Client: The site I'm targeting poses a mixed chemical problem: greasy residues sit right beside charged ones, so a binder has to bury the first without stranding the second. The target is an archaeal transcription elongation factor 1 homolog, and the binder is a 63-residue minibinder.
Target sequence: MGRRKTRKIVVRPKPKVPTVFNCPACGKKAVRVVISKTEKTATVKCGSCKMELTIPSHALMEPVDAYGVFVDAFKKAEIKPEISTEE
Starting binder: EEQAEIILAGYERLIDRARRELRKARGDPGAYRELRRIYRYLVRMYRYFRRLFLGADADDDSG

Folding the sequences together gives this model.
């Protein structure tokens, strides 16, 4: 173990996990995922266009799984943005 | 496209995690059964998204 810097402090809090994704509808990187283990649901919402989907979660669900379902639902026209798109 | 890579890579990692959780649950039939359902779901979603994003190229491996 020869690695050294001026200061090395190993703090082991929770890992940093990016949970913001690109919205398939508006294109902005504003899609957040909230997974509730107590309610066994995952909510995916774009903070810009307000498109939202709530799905049942599973014990191993991660944001990318919910995001995939969100993208699929948009492509199937099962959800749409709440704010109007303008020219 | 960019979304495709993120989603597919994410499902690959989830499937690997599900396989590890199945090994841990071998002594618990109820947990094992639930994890197997999740594993099968993840594999189905992965295959579905491969077809959706990659098209015929993803299907040629069986022909």
């Amino acid at each position: 173990m020869g690695r050294r810097k001026t200061r090395k402090i190993v703090v082991r809090p929770k890992p940093k996990v990016p949970t913001v994704f690109n919205c398939p509808a508006c294109g902005k990187k504003a899609v957040r995922v909230v997974i509730s283990k107590t309610e066994k649901t995952a909510t995916v919402k774009c903070g810009s266009c307000k498109m939202e989907l709530t799905i049942p979660s599973h014990a191993l669900m991660e944001p990318v799984d919910a995001y995939g379902v969100f993208v699929d639902a948009f492509k199937k026209a099962e959800i749409k943005p709440e704010i109007s798109t303008e020219e | 496209e960019e979304q495709a890579e993120i989603i597919l890579a994410g499902y690959e990692r989830l499937i690997d995690r599900a396989r590890r959780e199945l090994r841990k649950a071998r002594g618990d039939p109820g947990a094992y059964r639930e994890l197997r359902r999740i594993y099968r779901y993840l594999v189905r979603m992965y295959r579905y998204f491969r077809r959706l994003f990659l098209g015929a190229d993803a299907d040629d491996d069986s022909g």
What does the starting interface look like?

Consultant: One caution first: poses and outcomes alike come from a structure prediction model, not from measurement, and real binding may differ. On the target, Phe21, Val64, Tyr67, Gly68 and Val71 form the greasy part, Leu60 and His58 lie to one side, and Glu62, Asp65 and Asp72 bring negative charge, with Lys75 and Lys76 close by. The binder lays two helices on this. In helix 1, Ile6 and Ile7 cover greasy residues, Tyr11 hydrogen-bonds to Asp65, and Arg17 pairs with Glu62. In helix 2, Leu35 and Ile38 cover Leu60, while Tyr48 and Phe49 reach Asp72. This is the first incumbent.

Client: Take Glu2 to His in the leading loop, Ile7 to Val in helix 1, and Phe49 to Leu and Leu52 to Thr in helix 2. For binding to the target, is that an upgrade or a downgrade?

Consultant: A downgrade, and a large one by prediction; the incumbent stays. Ile7 had covered the target's Tyr67, Gly68 and Val71, and Phe49 had rested on Gly68 and Asp72. Leu52 only grazed Asp72 and Lys75, and Glu2 had no steady contact. The variant has no reliable modelled placement, so its new contacts can't be read. A likely factor is that three of the changes shrink greasy side chains.

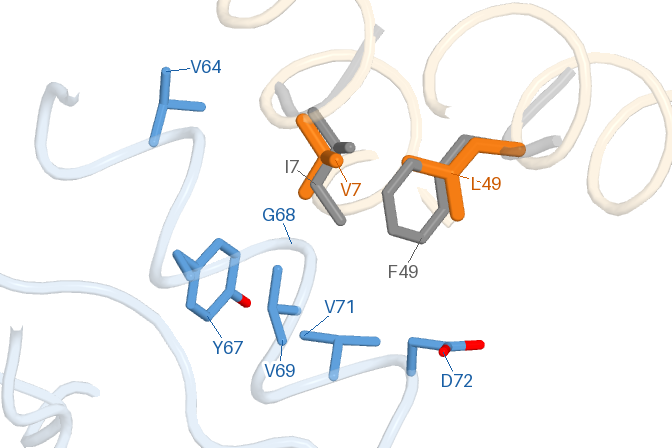
Binder changes Ile7 to Val and Phe49 to Leu, old side chains gray and new ones orange, with target Val64, Tyr67, Gly68, Val69, Val71 and Asp72 in blue. Here and below, any dashes link polar atoms that lie close in one sampled model; a bond that most other predictions lack is treated as absent in the text.

Client: Next, Glu2 to Gln in the loop, Ala18 to Arg and Glu21 to Ser in helix 1, and Met45 to Phe in helix 2. Would you keep this design or drop it?

Consultant: Drop it; predicted binding suffers badly, and the incumbent is unchanged. Glu21 had lain along the target's Leu60, Ala18 touched that residue only lightly, and Met45 had a marginal contact with Val69. Glu2 touched nothing steadily. With no dependable pose for the variant, the contacts don't explain the drop, and no single change can be blamed.

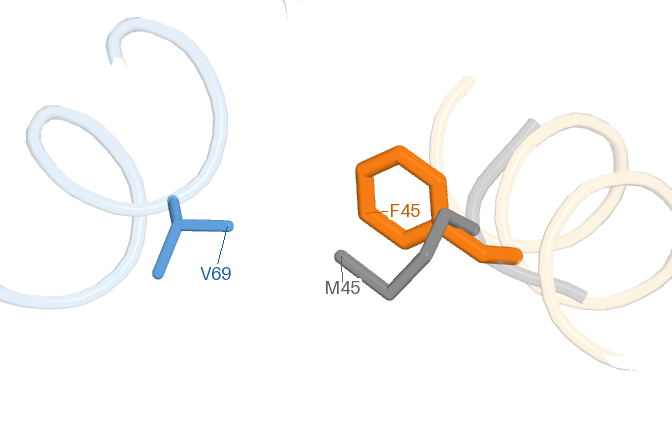
Binder change Met45 to Phe, shown with target Val69.

Client: Now Tyr11 to Ile and Arg17 to Tyr in helix 1, with Leu42 to Ile and Tyr48 to His in helix 2. Does that compromise binding relative to the incumbent?

Consultant: Yes, severely, according to the model, so the incumbent carries on. Tyr11 had hydrogen-bonded to the target's Asp65, both side chain and backbone. Arg17 had paired with Glu62 and covered Leu60, Tyr48 had hydrogen-bonded to Asp72, and Leu42 had brushed His58 and Asp65. The model can't place the variant with confidence. One plausible reason is that Ile11 cannot hydrogen-bond through its side chain and Tyr17 has no positive charge to offer Glu62.

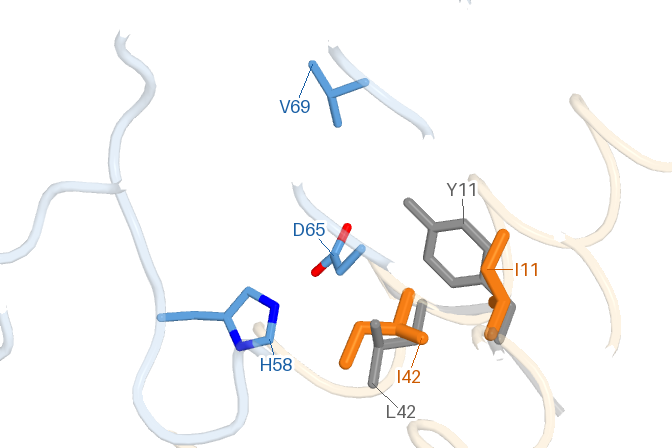
Binder changes Tyr11 to Ile and Leu42 to Ile, shown with target His58, Asp65 and Val69.

Client: Give me a call on Glu2 to Ala in the loop, Gln3 to Phe and Ile7 to Val in helix 1, and Tyr48 to Glu in helix 2: keep, cut, or indifferent?

Consultant: Cut; binding is predicted to be far worse, and the incumbent holds. Gln3 had hydrogen-bonded to the target's Tyr67, Ile7 had covered Tyr67, Gly68 and Val71, and Tyr48 had hydrogen-bonded to Asp72. Glu2 was idle. The new arrangement is too uncertain to read, but Glu48 would put a negative charge where the incumbent meets a negative Asp72, which probably doesn't help.

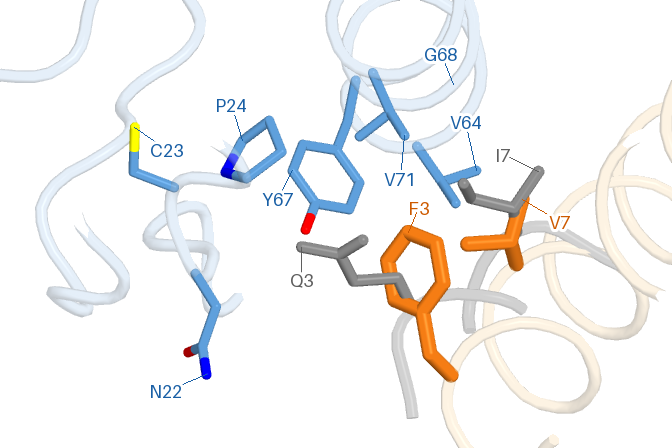
Binder changes Gln3 to Phe and Ile7 to Val, shown with target Asn22, Cys23, Pro24, Val64, Tyr67, Gly68 and Val71.

Client: Predict the consequence of Glu2 to Pro in the loop, Arg17 to Phe in helix 1 and Leu35 to Tyr in helix 2.

Consultant: Probably much weaker engagement; the incumbent remains. Arg17 had done two jobs, pairing with the target's Glu62 and lying against Leu60, and Leu35 had also covered Leu60. Glu2 had no steady partner. The variant's pose isn't trustworthy, so its own contacts are unknown. Phe17 could still be greasy toward Leu60, but it gives up the charge that suited Glu62, a likely part of the loss.

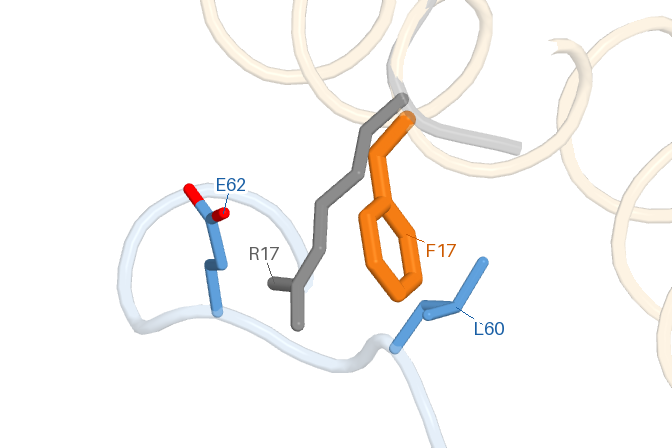
Binder change Arg17 to Phe, shown with target Leu60 and Glu62.

Client: Then Glu2 to Gln in the loop, Tyr11 to Phe in helix 1, and Leu35 to Met and Tyr48 to Arg in helix 2. Upgrade or downgrade?

Consultant: A downgrade, again predicted to be large, with the incumbent kept. Tyr11 had hydrogen-bonded to the target's Asp65, Leu35 had covered Leu60, and Tyr48 had hydrogen-bonded to Asp72; Glu2 was a bystander. The modelled placement falls apart here too. Phe11 keeps the aromatic ring but lacks the hydroxyl, so a lost hydrogen bond may contribute. Arg48 brings a charge opposite to that of Asp72, yet the set as a whole still fails in the model.

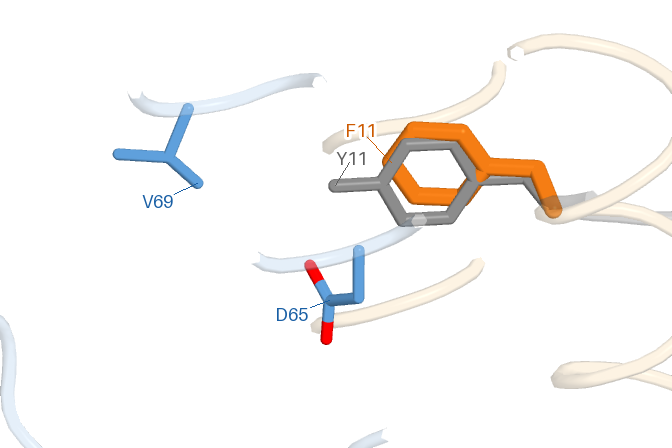
Binder change Tyr11 to Phe, shown with target Asp65 and Val69.

Client: Consider Ile6 to Ala in helix 1, with Tyr41 to His, Tyr48 to Lys and Phe49 to Met in helix 2. Keep it or drop it?

Consultant: Keep it; binding is predicted to improve plainly, and this becomes the incumbent. The whole pose shifts. Ile6 had covered the target's Phe21, while Ala6 makes only light contact around Pro15 to Pro18. Gln3 and Ile7 now meet Phe21 instead, and Gln3 also hydrogen-bonds to the backbone of Val20. His41 trades contact with His58 for a hydrogen bond to Asp65. Lys48 forms a salt bridge with Asp72, despite sitting near the like-charged Lys76, and Met49 rests on Gly68 and Val71. The opposite charges at Lys48 and Asp72 probably help, though the four changes can't be separated.

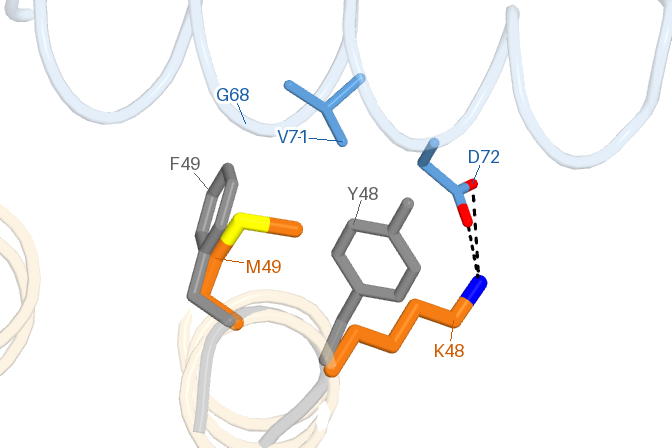
Binder changes Tyr48 to Lys and Phe49 to Met, shown with target Gly68, Val71 and Asp72.

Client: From there, Ile7 to Arg and Leu14 to Ala in helix 1, and Leu42 to Lys in helix 2. Does that compromise binding?

Consultant: Yes, heavily, by prediction; the incumbent stands. Ile7 had covered the target's Phe21, Val64 and Tyr67. Arg7 still touches Phe21 and hydrogen-bonds to Tyr67, but loses Val64. Ala14 has only faint contact with Glu62, where Leu14 had a firm one. Lys42 looks good on paper, with a salt bridge to Asp65 and contact with Leu60, yet His41 loses its hydrogen bond to Asp65. A likely cost is placing a charged Arg7 among greasy residues.

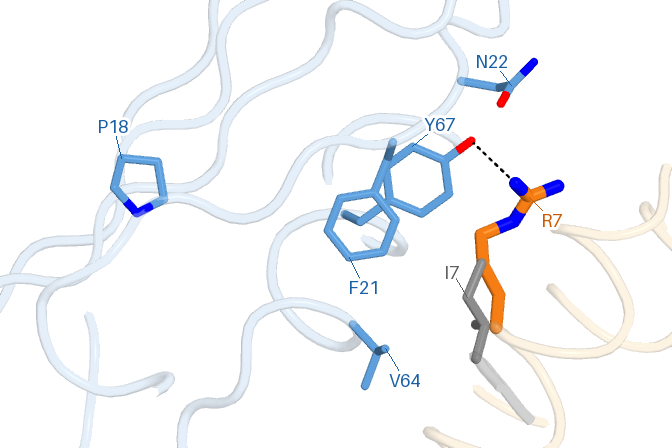
Binder change Ile7 to Arg, shown with target Pro18, Phe21, Asn22, Val64 and Tyr67.

Client: Give me a call on Glu2 to Asp in the loop, Gly10 to Ala and Leu22 to Ile in helix 1, and Leu52 to Phe in helix 2.

Consultant: Keep; binding is expected to improve plainly, so this is the new incumbent. Gly10 had only skimmed the target's Val17 and Val64, and Ala10 sits firmly on Val64. Leu52 had touched Lys75, and Phe52 covers Val71 as well. Positions 2 and 22 have no steady target contact before or after. The added greasy surface at 10 and 52 is a reasonable explanation, with credit shared across the set.

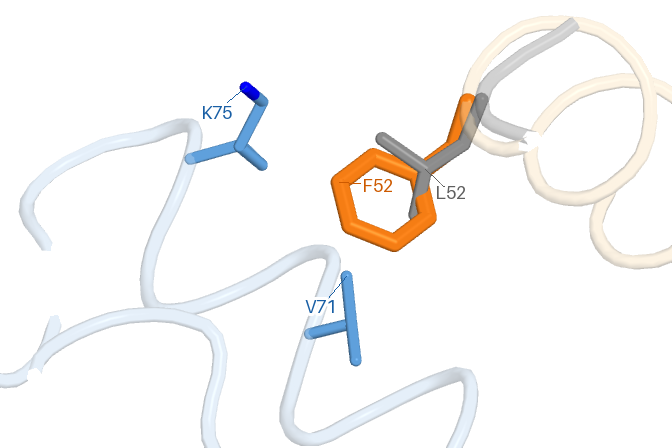
Binder change Leu52 to Phe, shown with target Val71 and Lys75.

Client: Predict the consequence of Ala10 to Gly and Tyr11 to Trp in helix 1, with Ile38 to Phe and Met45 to Asn in helix 2.

Consultant: Probably far weaker engagement, so the incumbent stays. Gly10 slips back to a light touch on the target's Val17 and Val64. Trp11 still covers Val64 and Asp65 and adds Gly68, but loses the hydrogen bond to the backbone of Val64. Phe38 keeps His58 and Leu60 and adds Met61. Met45 had covered Gly68, Val69 and Asp72, whereas Asn45 only grazes Val69. Swapping a greasy Met45 for a smaller, polar Asn is a likely weakness.

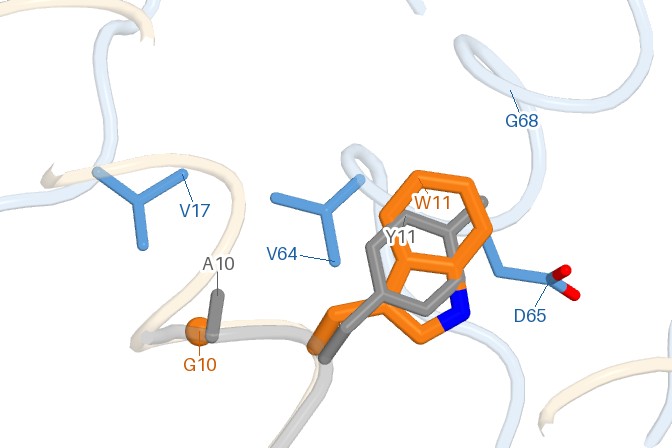
Binder changes Tyr11 to Trp and Ala10 to Gly, shown with target Val17, Val64, Asp65 and Gly68.

Client: What about Tyr11 to Ile and Leu14 to Ile in helix 1, and Leu42 to Asn in helix 2: upgrade or downgrade?

Consultant: A downgrade, a plain one in the predictions; the incumbent is retained. Ile11 keeps the target's Val64 but loses Asp65 and the hydrogen bond to Val64's backbone. Ile14 holds Glu62 and gives up Leu60. Asn42 has only marginal contact with His58 and Asp65, where Leu42 had a firm hold on Asp65. Arg17 also loses its salt bridge with Glu62. The lost polar links probably matter, though no one change is isolated.

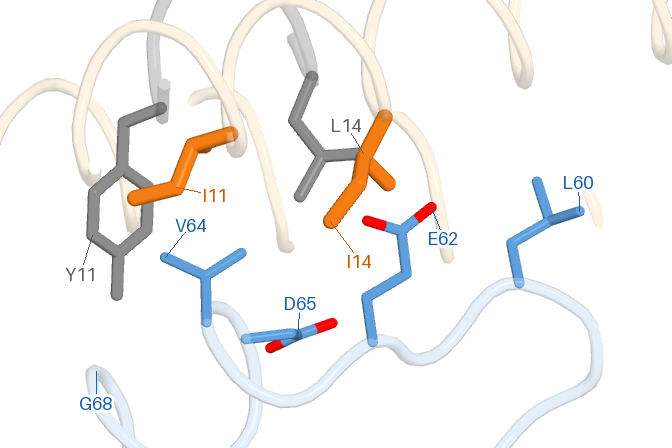
Binder changes Leu14 to Ile and Tyr11 to Ile, shown with target Leu60, Glu62, Val64, Asp65 and Gly68.

Client: Now Glu1 to Ser in the loop, Asp16 to Arg in helix 1 and Leu42 to Phe in helix 2. Keep or drop?

Consultant: Keep it; the predicted gain is large, and this becomes the incumbent. Leu42 had touched the target's Asp65, while Phe42 covers His58, Leu60 and Asp65. Position 1 stays at a faint contact with Asn22, and position 16 meets nothing steadily in either version. Elsewhere, Gln3 gains Asn22, Glu5 gains Pro15 and Glu21 gains Leu60, while Met45 loses Asp72 and Met49 loses Tyr67. The larger aromatic at 42 is the clearest contact gain, but the other two changes may also contribute.

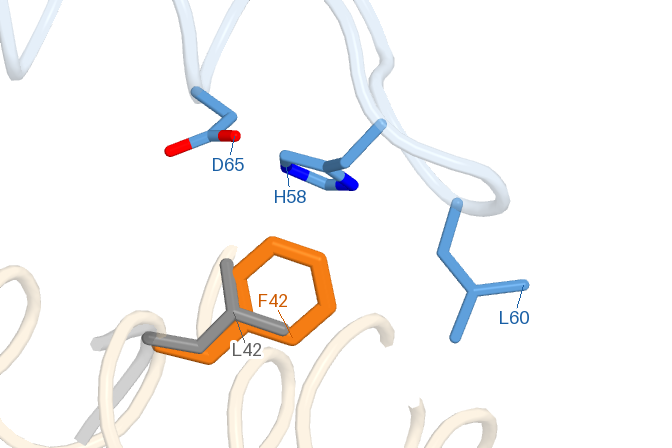
Binder change Leu42 to Phe, shown with target His58, Leu60 and Asp65.

Client: Does Arg17 to His in helix 1, with Phe42 to Tyr, Met45 to Leu and Phe52 to Tyr in helix 2, compromise binding?

Consultant: Yes, plainly, in the model's view, and the incumbent holds. His17 covers the target's Leu60 but loses the salt bridge with Glu62. Tyr42 gains hydrogen bonds to Asp65 and to the backbone of Leu60, though it no longer covers Leu60's side chain. Leu45 keeps Gly68 and Val69, and Tyr52 adds Asp72. More hydrogen bonds, then, don't bring a better prediction; the missing salt bridge at 17 may be part of why.

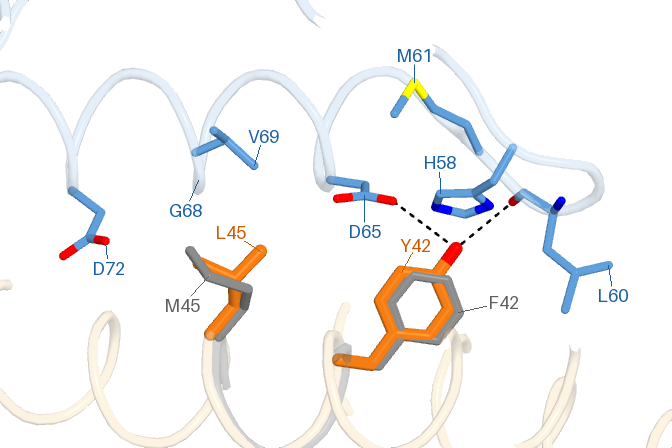
Binder changes Phe42 to Tyr and Met45 to Leu, shown with target His58, Leu60, Met61, Asp65, Gly68, Val69 and Asp72.

Client: Give me a call on Gln3 to Asp and Glu21 to Asp in helix 1, with Met45 to Gln and Lys48 to Gly in helix 2.

Consultant: Cut; predicted binding is far worse, and the incumbent stays. Gln3 had covered the target's Pro18, Phe21 and Asn22 and hydrogen-bonded to the backbone of Val20 and Asn22. Glu21 had lain on Leu60, Met45 on Gly68 and Val69, and Lys48 had paired with Asp72. The variant yields no pose worth interpreting. Gly48 has no side chain to pair with Asp72, a probable contributor.

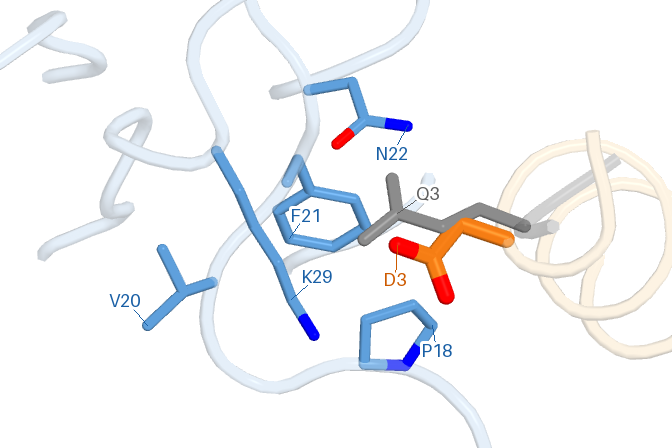
Binder change Gln3 to Asp, shown with target Pro18, Val20, Phe21, Asn22 and Lys29.

Client: Predict the consequence of Ala6 to Leu, Tyr11 to Lys and Leu14 to Asn in helix 1, and Phe52 to Asp in helix 2.

Consultant: Probably much weaker engagement; the incumbent is untouched. Leu6 moves from the target's Pro15 to Pro18. Lys11 gains a salt bridge with Asp65 but loses Val64. Asn14 keeps Glu62 and adds hydrogen bonds to Asp65 and the backbone of Leu60. Asp52 pairs with Lys75 but gives up Val71. Gln3, Glu5 and Ile38 each lose a contact too. The new polar links probably don't repay the greasy cover lost at 11 and 52.

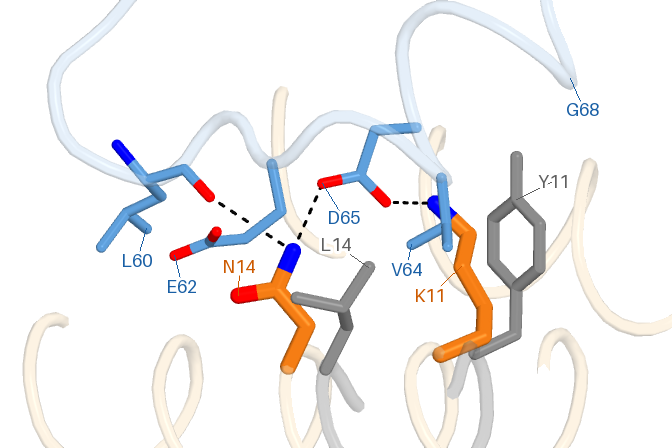
Binder changes Leu14 to Asn and Tyr11 to Lys, shown with target Leu60, Glu62, Val64, Asp65 and Gly68.

Client: Ala6 to Val and Arg17 to Phe in helix 1, with Phe42 to Met and Phe52 to Arg in helix 2: upgrade or downgrade?

Consultant: A downgrade, predicted to be large, so the incumbent continues. Ala6 had touched the target's Pro15, Arg17 had paired with Glu62, Phe42 had covered His58, Leu60 and Asp65, and Phe52 had covered Val71 and Lys75. The model loses its grip on where this variant sits. Arg52 would bring positive charge to a spot where the incumbent meets Lys75, a plausible problem among several.

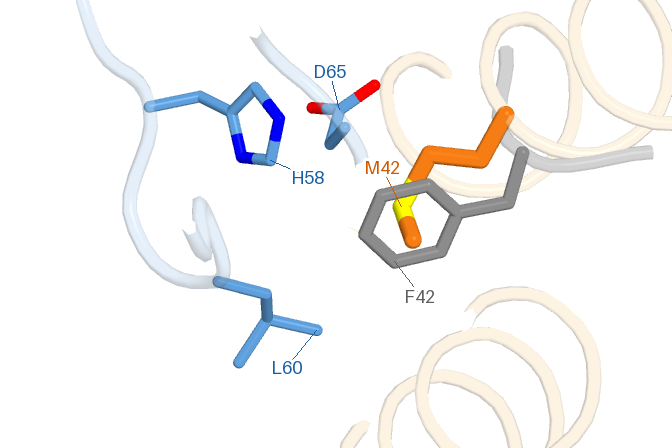
Binder change Phe42 to Met, shown with target His58, Leu60 and Asp65.

Client: Would you keep Asp2 to Glu in the loop, Ala6 to Ile in helix 1, and Met49 to Leu and Phe52 to His in helix 2?

Consultant: Drop it; binding is predicted to be plainly worse, and the incumbent remains. In the incumbent, Asp2 hydrogen-bonds to the target's Asn22; the longer Glu2 finds no steady partner. Ile6 swaps Pro15 for Val17. Leu49 still covers Gly68 and Val71, and His52 still meets Val71 and Lys75. Tyr11 now hydrogen-bonds to Asp65 rather than to the backbone of Val64. The contacts only partly explain the drop; the lost link to Asn22 is one candidate.

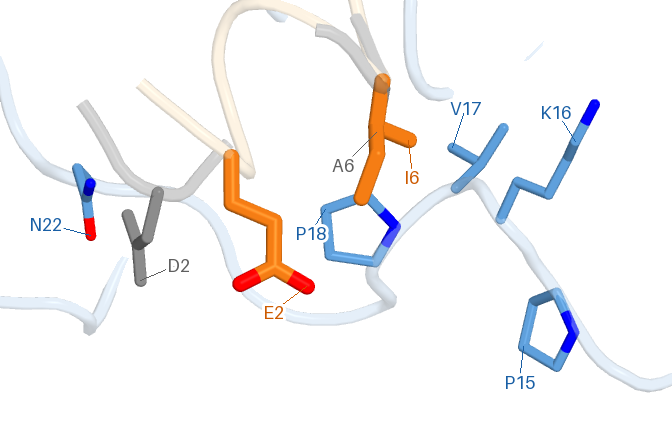
Binder changes Ala6 to Ile and Asp2 to Glu, shown with target Pro15, Lys16, Val17, Pro18 and Asn22.

Client: And Asp2 to Glu in the loop, Leu14 to Phe in helix 1, and Met49 to Leu and Phe52 to Leu in helix 2. Does that compromise binding?

Consultant: Yes, plainly, as modelled, and the incumbent stays. Phe14 keeps the target's Glu62 and adds Val64 and Asp65, but the other positions give ground. Glu2 loses Asn22, Leu49 has only a weak hold on Gly68 and Val71, and Leu52 keeps Lys75 but loses Val71. Gln3 also loses Pro18 and its hydrogen bond to Val20's backbone. The smaller, non-aromatic Leu52 probably gives less cover.

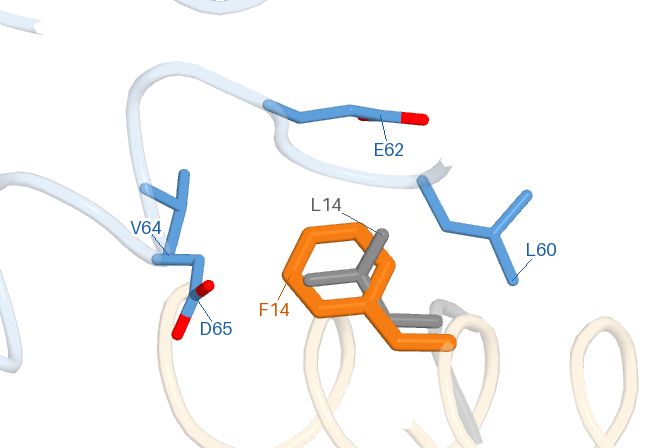
Binder change Leu14 to Phe, shown with target Leu60, Glu62, Val64 and Asp65.

Client: Give me a call on Ala10 to Val, Arg13 to Lys and Arg17 to Tyr in helix 1, with Phe52 to Trp in helix 2.

Consultant: Cut; binding is predicted to be far worse, so the incumbent is kept. Val10 holds the target's Val64 and adds Val17, and Trp52 holds Val71 and Lys75 and adds Asp72. Lys13 loses a faint contact with Val17. Tyr17 covers Leu60 but loses the salt bridge with Glu62, and Glu21 lets go of Leu60. Greater size at 10 and 52 doesn't rescue the set; the lost charge pairing at 17 may weigh against it.

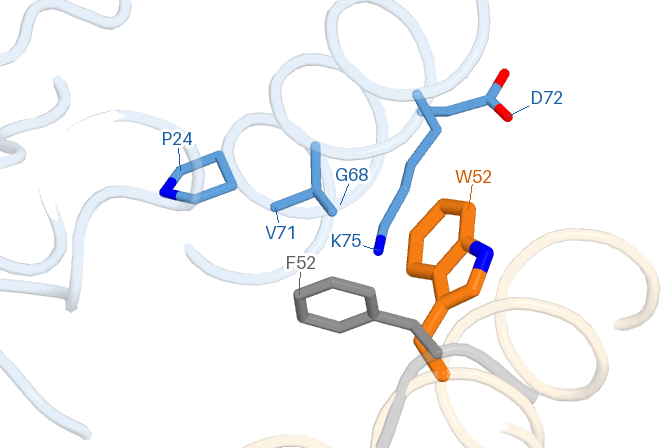
Binder change Phe52 to Trp, shown with target Pro24, Gly68, Val71, Asp72 and Lys75.

Client: Which design finishes on top?

Consultant: The one carrying Ser1, Arg16 and Phe42 on top of the earlier accepted changes. It is predicted to be far better than the starting binder, with a confident modelled interface.
Best design: SDQAEAILAAYERLIRRARREIRKARGDPGAYRELRRIYRHFVRMYRKMRRFFLGADADDDSG

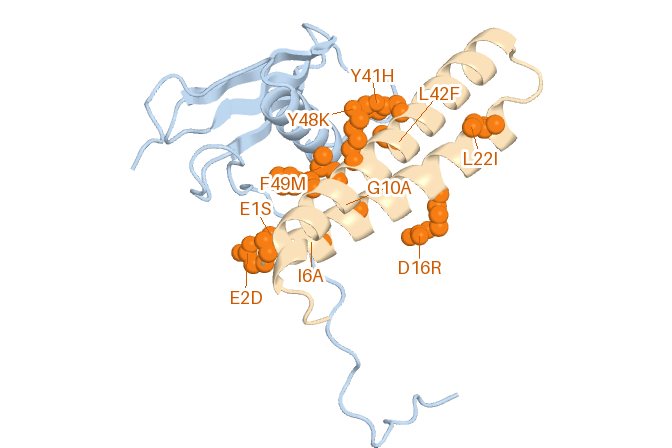
The whole final complex, target pale blue and binder pale orange, with side chains that differ from the start as orange spheres.

Client: So what does this target want from a binder?

Consultant: The predictions favor greasy cover in the middle and well-placed charge at the edges. In helix 1, they favor Ile7 against the target's Phe21, Val64 and Tyr67, a small Ala10 on Val64, and Leu14 by Glu62. Tyr11 combines ring and hydroxyl near Val64 and Asp65, and every replacement tried there sits in a losing set. Arg17 suits Glu62; His, Phe and Tyr all lack its lasting positive charge and all appear in losing sets. At the start of the chain, Asp2 and Gln3 supply hydrogen bonds around Asn22 and Val20.

In helix 2, the predictions favor Phe42 over His58, Leu60 and Asp65, Phe52 over Val71 and Lys75, and the flexible, greasy Met45 and Met49 along Gly68 and its neighbors. Lys48 answers Asp72.

What to avoid is trading greasy cover for polar contacts that merely look attractive, removing the positive charge facing Glu62, or putting negative charge by Asp72. Bigger isn't automatically better either, as the sets with Trp11 and Trp52 suggest. Hold all of this with some doubt: every change was tried in company, so these are patterns across sets, not proven effects of single residues.